# Substitutions in a minibinder against a Brevinema andersonii DNA methyltransferase

The target is the site-specific DNA-methyltransferase (adenine-specific) of Brevinema andersonii.

Target sequence: MTTNKPLNAPFGWMGGKSKLRPTLAALIPEQDIPMKNRKIQHCVEVFGGVAWLLLYKDKWFQNEVYNDINDGLVNLFSVIRFHPDELLKEIELVVNSQKLFNYYKDTLHLTDIQKAAGTLIKYGWSFSAQGTSYAFEVLNSAQTLISKISDLRERFRNVAISNESFEKCIQTLGQGKYLPLPRPAILRR

Starting binder sequence: DEDLEEFIEIASKLSELLRKIEESDDDEEVEELQEEAKEVAREFYDKFQPNFKPDDSFEDLAKFAKEIAKKAGFVALPIQTGDTSILILFTVDV

The two are predicted to dock like this:
């Protein structure tokens, strides 16, 4: 069983657009019709971003697709879905070391887990380095993810994840094809 | 195509309403704009859902989605392909 409460994105970069989130959600059709009676069967978010709209509700339609051209975002959501515990361990290392935080922000990483942590740092948790300001901001962002990661994993359990340009994503849909669900590549030790 | 031009006109009106909502500090204005946006979205879905096919206008749909994503950030576009109805969401990106 899932709830209808909106979930927080792993990071909140969408300033004014979080204000629009309830309005955008209200515009999605057929939500007042039971799922079995709806004419729309698939929902595809072609510019997935941090999944603000998908995360607003437990399930929009019978089949849901998240797509983004940004490899880092696609990897992040794939890692949240398939390897949440490993991601949390990596985040714990970052919140305990400003040097490691700066390293992850600026460096190419070897594993998909490390890349996911780097994505969080680079695009959502990057702060000017000031003593107490650093620790407070990083800890709060990490605690938000920690508190929500099980729910984020569950929300994405049945969402197809695609990593295409939006043009290609739309073309695949026009052919009547279900977009493949990529598994993250994990570097074996 | 005239259907595509009507599609773009209605979607552009919706995008403008969303921009006004984002910029407004007046709760009563926001509520009025939200209701207008719902009406425009309903008109769009009722009028164009069965008639718009990806095969007929993929290039134009892609151009339209770029313009919406660049300006205000939301279009929900119903498409029919075979027996399947699909809702394509053009939402804001990070």
């Amino acid at each position: 069983m899932t709830t209808n409460k909106p979930l927080n994105a792993p990071f909140g970069w969408m300033g004014g657009k979080s204000k629009l989130r309830p309005t955008l959600a209200a515009l999605i059709p057929e939500q007042d019709i039971p799922m079995k009676n709806r004419k729309i069967q698939h929902c595809v978010e072609v510019f997935g971003g941090v999944a603000w709209l998908l995360l607003y509700k437990d399930k929009w339609f019978q089949n849901e697709v998240y797509n983004d051209i940004n490899d880092g975002l696609v990897n992040l959501f794939s890692v949240i879905r398939f390897h949440p515990d490993e991601l949390l361990k990596e985040i714990e290392l970052v919140v305990n070391s400003q040097k490691l935080f700066n390293y992850y922000k600026d460096t190419l990483h070897l594993t998909d887990i490390q890349k996911a942590a780097g994505t969080l740092i680079k695009y959502g948790w990057s702060f000017s380095a000031q003593g107490t300001s650093y620790a407070f901001e990083v800890l709060n962002s990490a605690q938000t993810l920690i508190s929500k990661i099980s729910d984020l994993r569950e929300r994405f359990r049945n969402v197809a994840i695609s990593n295409e340009s939006f043009e290609k994503c739309i073309q695949t849909l026009g052919q009547g094809k279900y977009l493949p669900l990529p598994r993250p590549a994990i570097l074996r030790r | 195509d005239e259907d595509l031009e009507e599609f773009i006109e209605i979607a552009s009106k919706l995008s403008e309403l969303l921009r006004k909502i984002e910029e407004s500090d007046d709760d009563e204005e926001v509520e009025e704009l939200q209701e207008e946006a719902k009406e425009v979205a309903r008109e769009f879905y009722d009028k164009f859902q069965p008639n718009f096919k990806p095969d007929d206008s993929f290039e134009d749909l892609a151009k339209f989605a770029k313009e919406i994503a660049k300006k205000a950030g939301f279009v929900a576009l119903p498409i029919q392909t075979g027996d399947t109805s699909i809702l394509i969401l053009f939402t804001v990106d990070v």

All structures here are computed, so every effect on binding is a prediction rather than a measurement.

## p.Gln49Met + p.Ile86Thr + p.Leu87Lys

Binder Gln49, in a loop, grazes target Lys39 and Ile40. On the binder's second strand, Ile86 rests against target His42 and Leu173, while Leu87 contacts target Pro29, Ile40 and Phe61 and pairs its backbone with His42 and Val44. Predicted affinity falls relative to the starting design. No reliable complex emerges, but making two hydrophobic strand residues polar is a plausible cause.

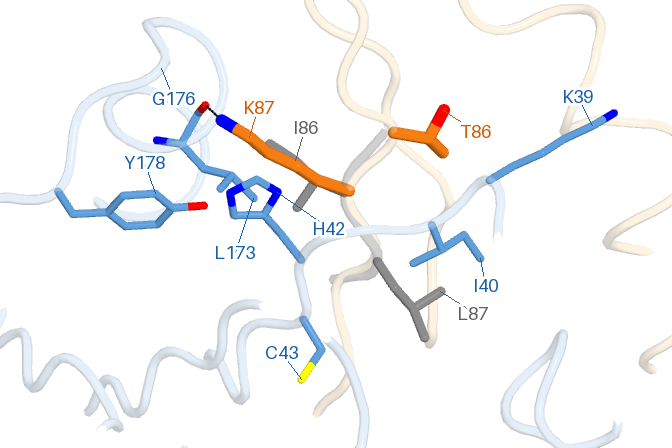
Binder p.Leu87Lys and p.Ile86Thr near target Ile40, His42 and Leu173, with old side chains gray, new ones orange and target residues blue. These views use one predicted model apiece and draw its polar contacts as dashes; the description keeps to bonds found in a majority of the models.

## p.Ile21Phe + p.Ala72Asn + p.Val92Ile

Ile21, in the binder's first helix, touches target Leu20. Binder Ala72 has no lasting contact, and Val92 only brushes target Phe47. The variant comes out behind in the prediction. Its placement is uncertain, so crowding of target Leu20 by the new ring is only a guess.

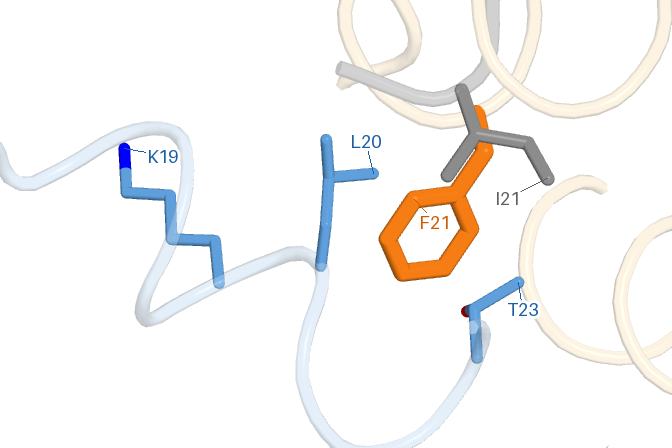
Binder p.Ile21Phe beside target Lys19, Leu20 and Thr23.

## p.Leu87Tyr

This step changes only binder Leu87, the strand residue nestled among target Pro29, Ile40 and Phe61. Tyrosine is predicted to weaken binding. The model cannot place the variant with confidence; the hydrophobic pocket probably has trouble accommodating a longer, rigid side chain with a polar tip.

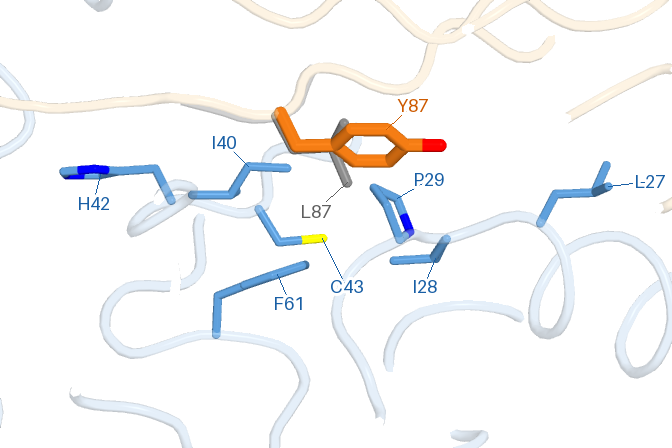
Binder p.Leu87Tyr among target Pro29, Ile40, Cys43 and Phe61.

## p.Leu14Val + p.Tyr45Leu + p.Asp93Leu

Binder Leu14 touches target Leu27, while binder Tyr45 hydrogen-bonds to that residue's backbone and leans on target Pro29. In the binder's tail, Asp93 bonds to the backbone of target Gly49, near the like-charged Asp68. The result is a poorer predicted binder, with no dependable pose. Losing hydrogen-bonding groups and some packing may outweigh any relief of charge repulsion.

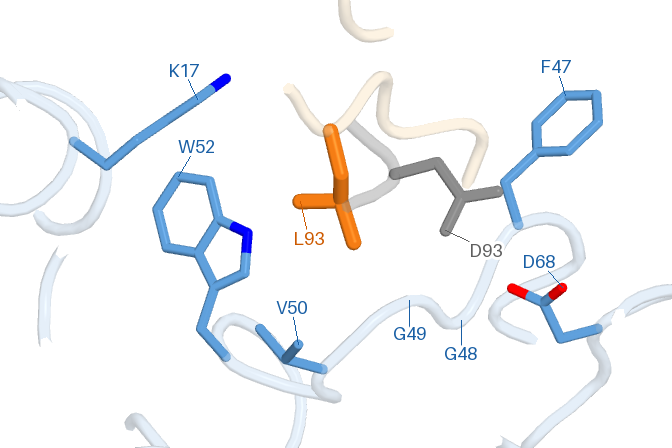
Binder p.Asp93Leu near target Gly49, Trp52 and Asp68.

## p.Ile21Tyr + p.Glu22Asp + p.Ala62Leu

Binder Ile21 and Glu22 lie against target Leu20, the glutamate also reaching Gly16. Ala62, in the binder's third helix, meets target Phe166 and Glu167. Together the substitutions are expected to hurt. Two separate patches change at once and the docking is unresolved, so the cause stays open.

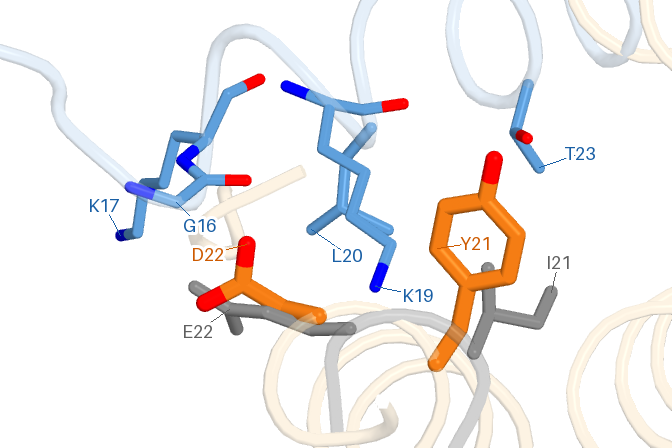
Binder p.Glu22Asp and p.Ile21Tyr, overlaid on the earlier design's pose, near target Gly16, Lys19 and Leu20.

## p.Ala37Leu + p.Tyr45Phe + p.Ala72Gln

In the binder's second helix, Ala37 skims target Leu27, and Tyr45 bonds to the Leu27 backbone while touching target Pro29. Binder Ala72 has no regular partner. Predicted affinity drops, and no clear binding mode appears. Phenylalanine lacks the hydroxyl for that bond, though either enlarged alanine site could also be responsible.

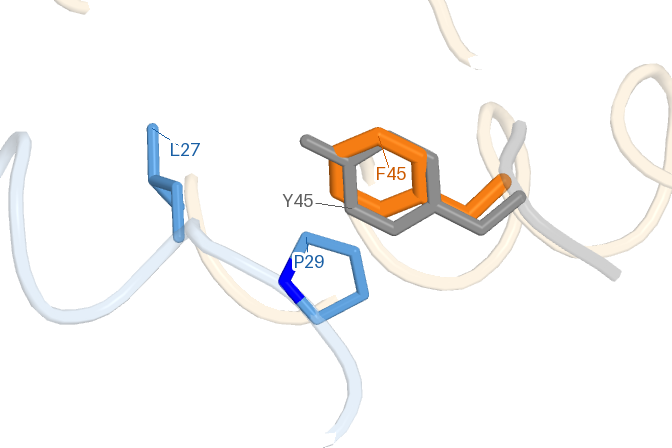
Binder p.Tyr45Phe beside target Leu27 and Pro29.

## p.Glu59Leu

Glu59 sits in the binder's third helix and makes no persistent contact with the target. Leucine here is predicted to strengthen binding, and this variant becomes the running best.

Leu59 settles against target Ile170 and Gln171, suggesting that a nonpolar side chain can cover helix surface that glutamate leaves unused. Neighboring contacts shift too: binder Lys63 reaches target Phe166, and binder Lys66 trades its salt bridge with target Glu167 for contact with Phe47.

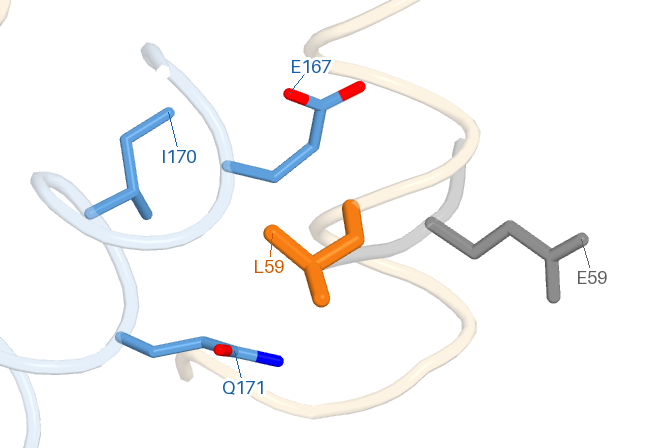
Binder p.Glu59Leu beside target Glu167, Ile170 and Gln171.

## p.Ser57Asp + p.Phe74Asn + p.Thr81Leu

Binder Phe74 extends from a loop onto target Leu24, Leu27, Ile28 and Leu53. Binder Thr81 grazes target Leu173 and Gly174, and binder Ser57 has no stable contact. The variant comes out far behind in the prediction, without a trustworthy pose. The likeliest reason is that small, polar asparagine cannot replace an aromatic ring in a hydrophobic cluster, although that change is not tested alone.

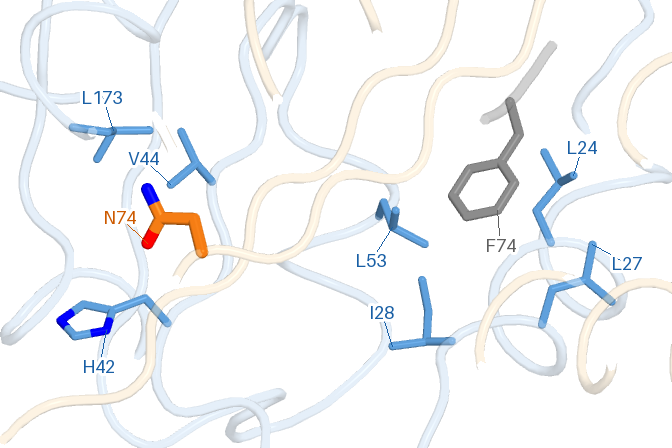
Binder p.Phe74Asn, overlaid on the earlier design's pose, near target Leu24, Leu27, Ile28 and Leu53.

## p.Leu18Gly + p.Lys63Arg + p.Asp93Thr

Binder Leu18 contacts target Leu24, and binder Lys63 contacts target Phe166. The tail's Asp93 now touches target Gly49 and hydrogen-bonds to Trp52 and the Val50 backbone. This combination is expected to hurt. Its contacts cannot be read reliably, but glycine removes a hydrophobic side chain and may loosen the binder's first helix.

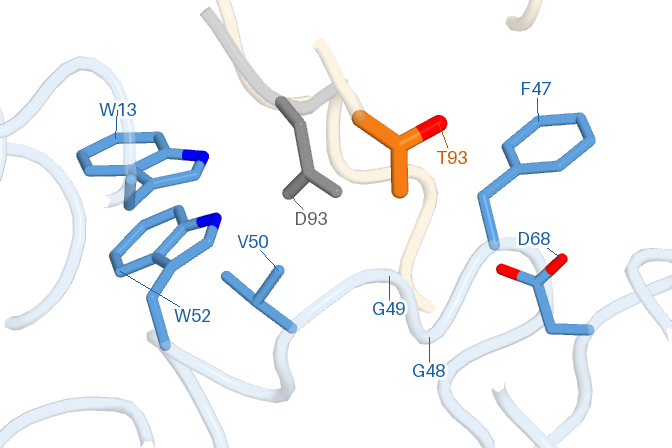
Binder p.Asp93Thr near target Gly49, Val50 and Trp52.

## p.Asp1Ser + p.Gln34Arg + p.Leu89Ile

Binder Asp1 has no steady partner, and Gln34 touches and hydrogen-bonds to target Thr23. On the binder's second strand, Leu89 contacts target Cys43 and Glu45 and pairs with the backbone of Val44 and Val46. Predicted affinity rises, and all three substitutions join the running best.

Ser1 remains free, and Arg34 keeps the bond to target Thr23. Ile89 preserves the backbone pairing while exchanging target Cys43 for Leu53, and binder Leu87 gains target Ile28. Beta-branched isoleucine suits strands and may improve the fit, but its share of the gain is unknown.

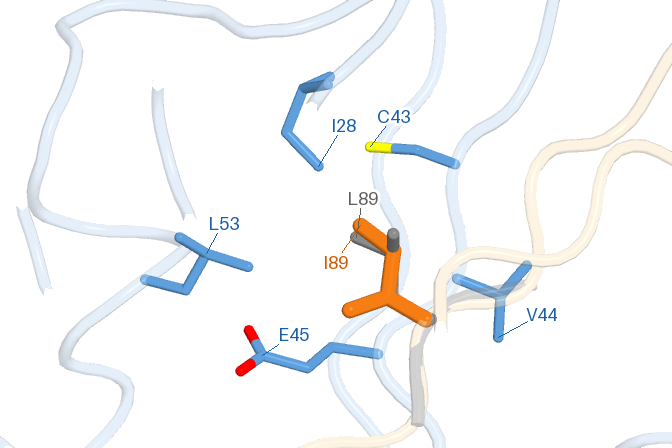
Binder p.Leu89Ile among target Ile28, Cys43, Glu45 and Leu53.

## p.Leu18Tyr

Leu18, in the binder's first helix, lies against target Leu20 and Leu24. Tyrosine makes a poorer predicted binder. It keeps both contacts and adds target Leu27, while binder Ile21 reaches target Thr23 and binder Arg34 bonds to the backbone of target Lys19. These gains do not explain the result; the ring may impose strain or bury its hydroxyl unfavorably.

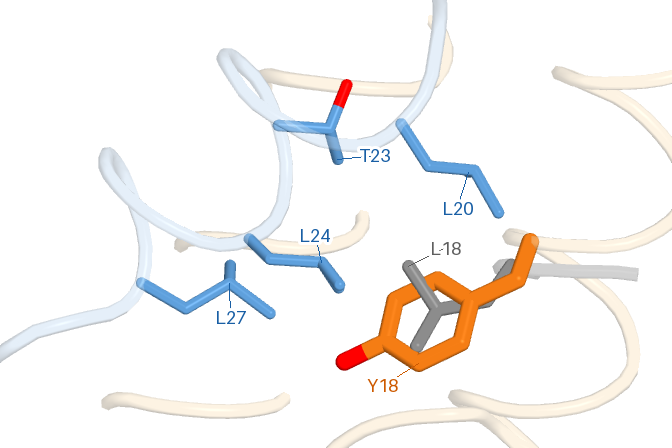
Binder p.Leu18Tyr beside target Leu20, Leu24 and Leu27.

## p.Arg42Gln + p.Lys66Ile + p.Val94Ile

Binder Lys66 lies across target Phe47 and Phe166, whereas binder Arg42 and Val94 have no consistent contacts. Predicted affinity falls sharply, and the complex is not confidently modeled. Branched isoleucine may fit the third helix poorly, or Arg42 may support the binder's own fold; the contacts cannot decide.

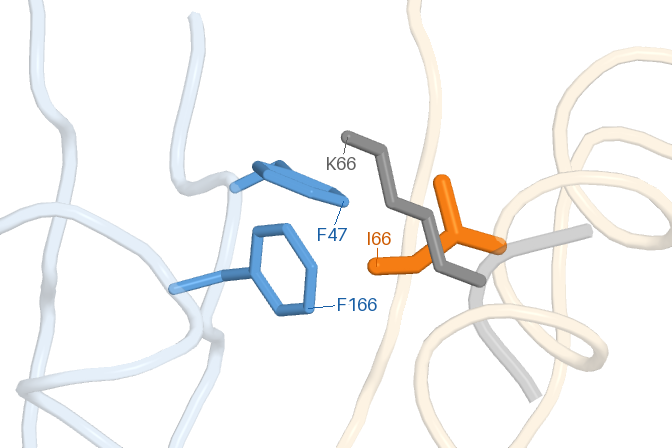
Binder p.Lys66Ile beside target Phe47 and Phe166.

## p.Leu59Met + p.Ala62Leu + p.Gln80Asn

Binder Leu59 now touches target Glu167 and Gln171, and binder Ala62 just reaches target Phe166 and Ile170. Gln80, on the binder's first strand, has no lasting contact. The variant comes out ahead in the prediction and becomes the running best.

Met59 retains target Glu167, Leu62 rests on target Ile170, and Asn80 hydrogen-bonds to target Lys39. Binder Asp25 gains a salt bridge with target Lys19, and binder Phe52 gains target Gln171 and Gln175, while binder Pro54, Phe58 and Leu87 give up some packing. Leu62 may fill a gap, but it also appeared in an earlier combination that fell behind, so the credit belongs to the set.

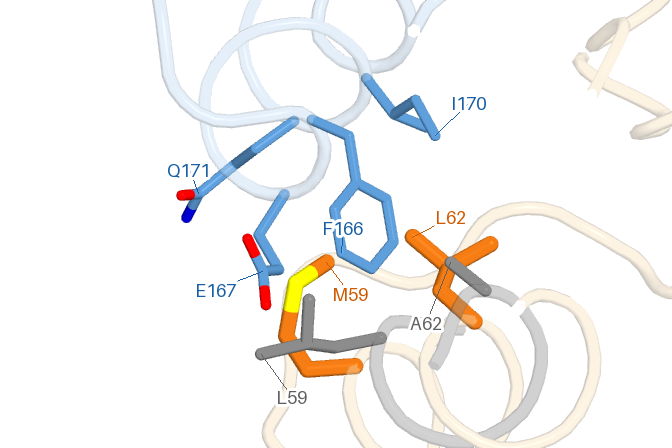
Binder p.Leu59Met and p.Ala62Leu near target Phe166, Glu167, Ile170 and Gln171.

## p.Leu62Ala + p.Leu87Val + p.Asp93His

Binder Leu62 contacts target Ile170. Binder Leu87 sits among target Pro29, Ile40, Cys43 and Phe61, with backbone bonds to His42 and Val44, and the tail's Asp93 is now unengaged. The substitutions are predicted to weaken binding greatly.

Ala62 hardly reaches target Ile170, Val87 holds neither the pocket nor the backbone bonds, and His93 finds no partner. Binder Phe52 also loses target Gln171 and Gln175. Shortening two hydrophobic side chains probably unseats the interface.

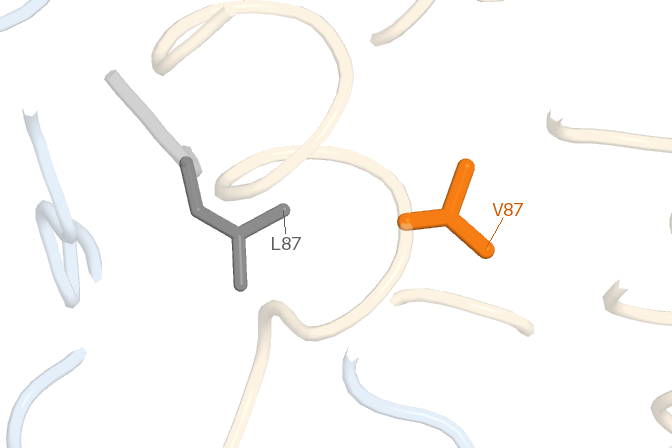
Binder p.Leu87Val, with the old binder overlaid on the new pose and no target residue near enough to draw.

## p.Asp93His

Binder Asp93, which has no steady contact in the running best, now changes alone. Predicted affinity is about the same, and the substitution is not kept. His93 touches target Leu20 to no evident benefit, which points to positions 62 and 87 as the source of the previous step's loss.

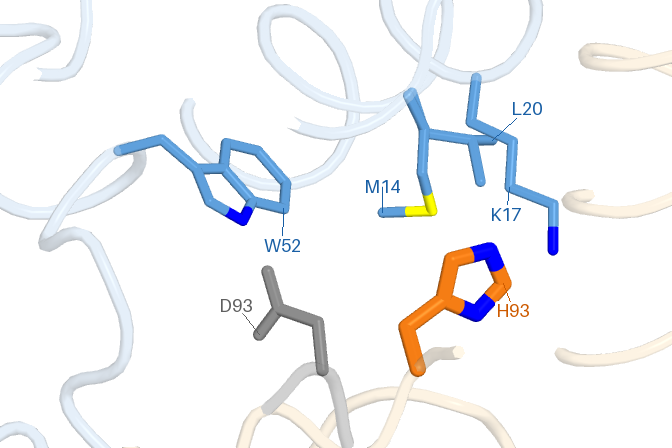
Binder p.Asp93His near target Met14, Lys17, Leu20 and Trp52.

## p.Lys66Leu

Binder Lys66 rests on the rings of target Phe47 and Phe166. Leucine comes out roughly level in the prediction, so the running best keeps lysine. Leu66 touches the same rings, and binder Met59 adds target Gln171. Lysine probably contributes through its hydrocarbon stem, making lost charge an unlikely explanation for the earlier result with isoleucine.

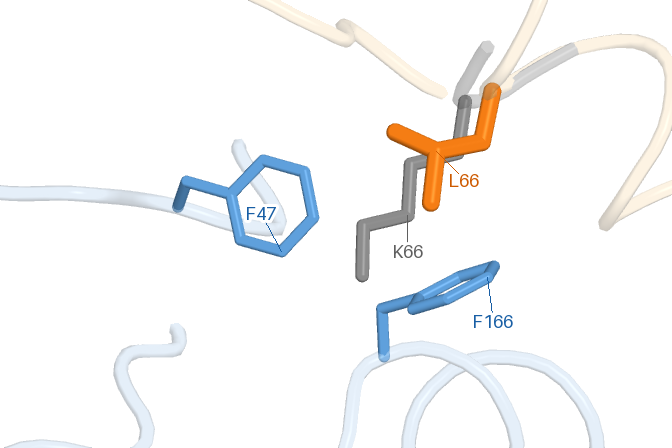
Binder p.Lys66Leu beside target Phe47 and Phe166.

## p.Ala41Ile + p.Phe52Tyr + p.Phe90Leu

Binder Ala41 touches target Leu27, and binder Phe52 covers target Gln171, Gly174 and Gln175. Phe90, on the binder's second strand, meets target Val46, Phe47 and Phe166. This is a much poorer predicted binder, with no settled pose. Lost aromatic packing at 90, crowding at 41 and the added hydroxyl at 52 are all possible causes.

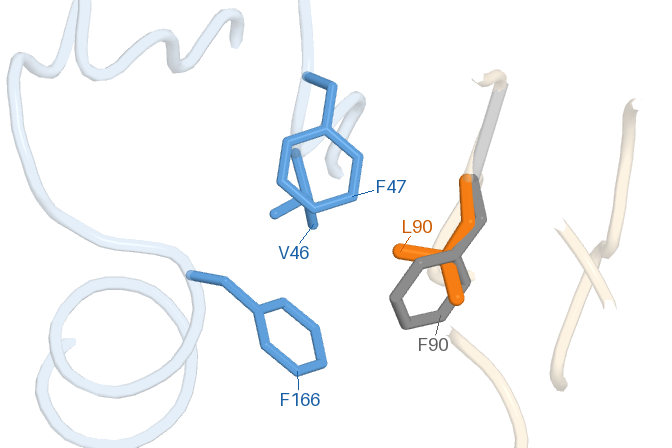
Binder p.Phe90Leu among target Val46, Phe47 and Phe166.

## p.Phe52Ile + p.Ser85Asn + p.Val94Pro

Binder Phe52 lies over target Gln171, Gly174 and Gln175. Binder Ser85 contacts target Lys39 and Ile40 and pairs with the backbone of Lys39 and Gln41, while the terminal Val94 brushes target Gly49 and Asp68. Predicted affinity falls steeply.

Ile52 loses the ring's contacts. Asn85 still bonds to target Lys39, though no longer backbone to backbone, and Pro94 grazes target Trp13 and Gly15. Binder Glu22 and Asp25 release target Lys19. These losses apparently outweigh gains elsewhere, such as a bond from binder Thr91 to target Glu45.

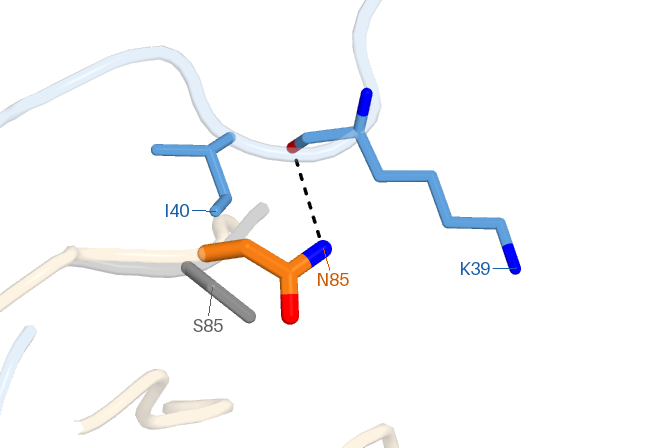
Binder p.Ser85Asn beside target Lys39 and Ile40.

## The final design and what the predictions favor

The overall best carries p.Asp1Ser + p.Gln34Arg + p.Glu59Met + p.Ala62Leu + p.Gln80Asn + p.Leu89Ile. It is a far better predicted binder than the start, with a confidently modeled interface.

Final binder sequence: SEDLEEFIEIASKLSELLRKIEESDDDEEVEELREEAKEVAREFYDKFQPNFKPDDSFMDLLKFAKEIAKKAGFVALPINTGDTSILIIFTVDV

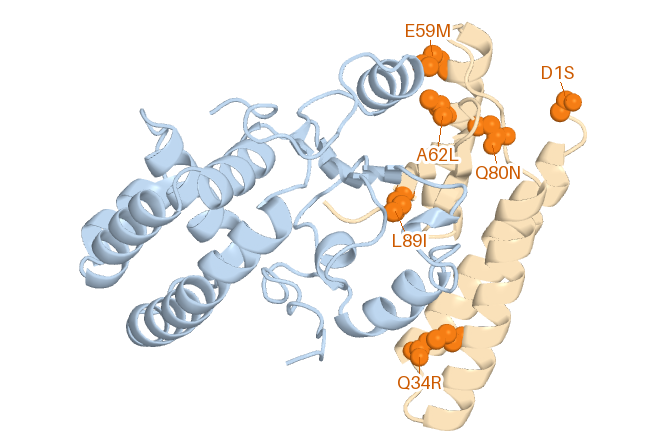
The final complex, with the target pale blue, the binder pale orange and side chains that differ from the start as orange spheres.

The predictions favor a binder strand, residues 85 to 90, that pairs with the target backbone between Lys39 and Val46. It carries leucine at 87 for the pocket by target Pro29 and Phe61, isoleucine at 89, and phenylalanine at 90 against target Phe47 and Phe166.

Hydrophobic side chains flank this strand. Binder Leu18 and Phe74 cover the target's leucine-rich helix around Leu24, while binder Phe52, leucine or methionine at 59, and Leu62 engage the target helix from Glu167 to Gln175. Position 66 accepts lysine or leucine. Polar binder residues Asp25, Arg34 and Asn80 meet target Lys19, Thr23 and Lys39, respectively.

Single substitutions give the firmest advice: the predictions prefer leucine to glutamate at 59, and to tyrosine at 18 and 87. Combined substitutions argue more tentatively against shortening or charging position 87, putting glycine at 18, or replacing the phenylalanines at 52, 74 and 90.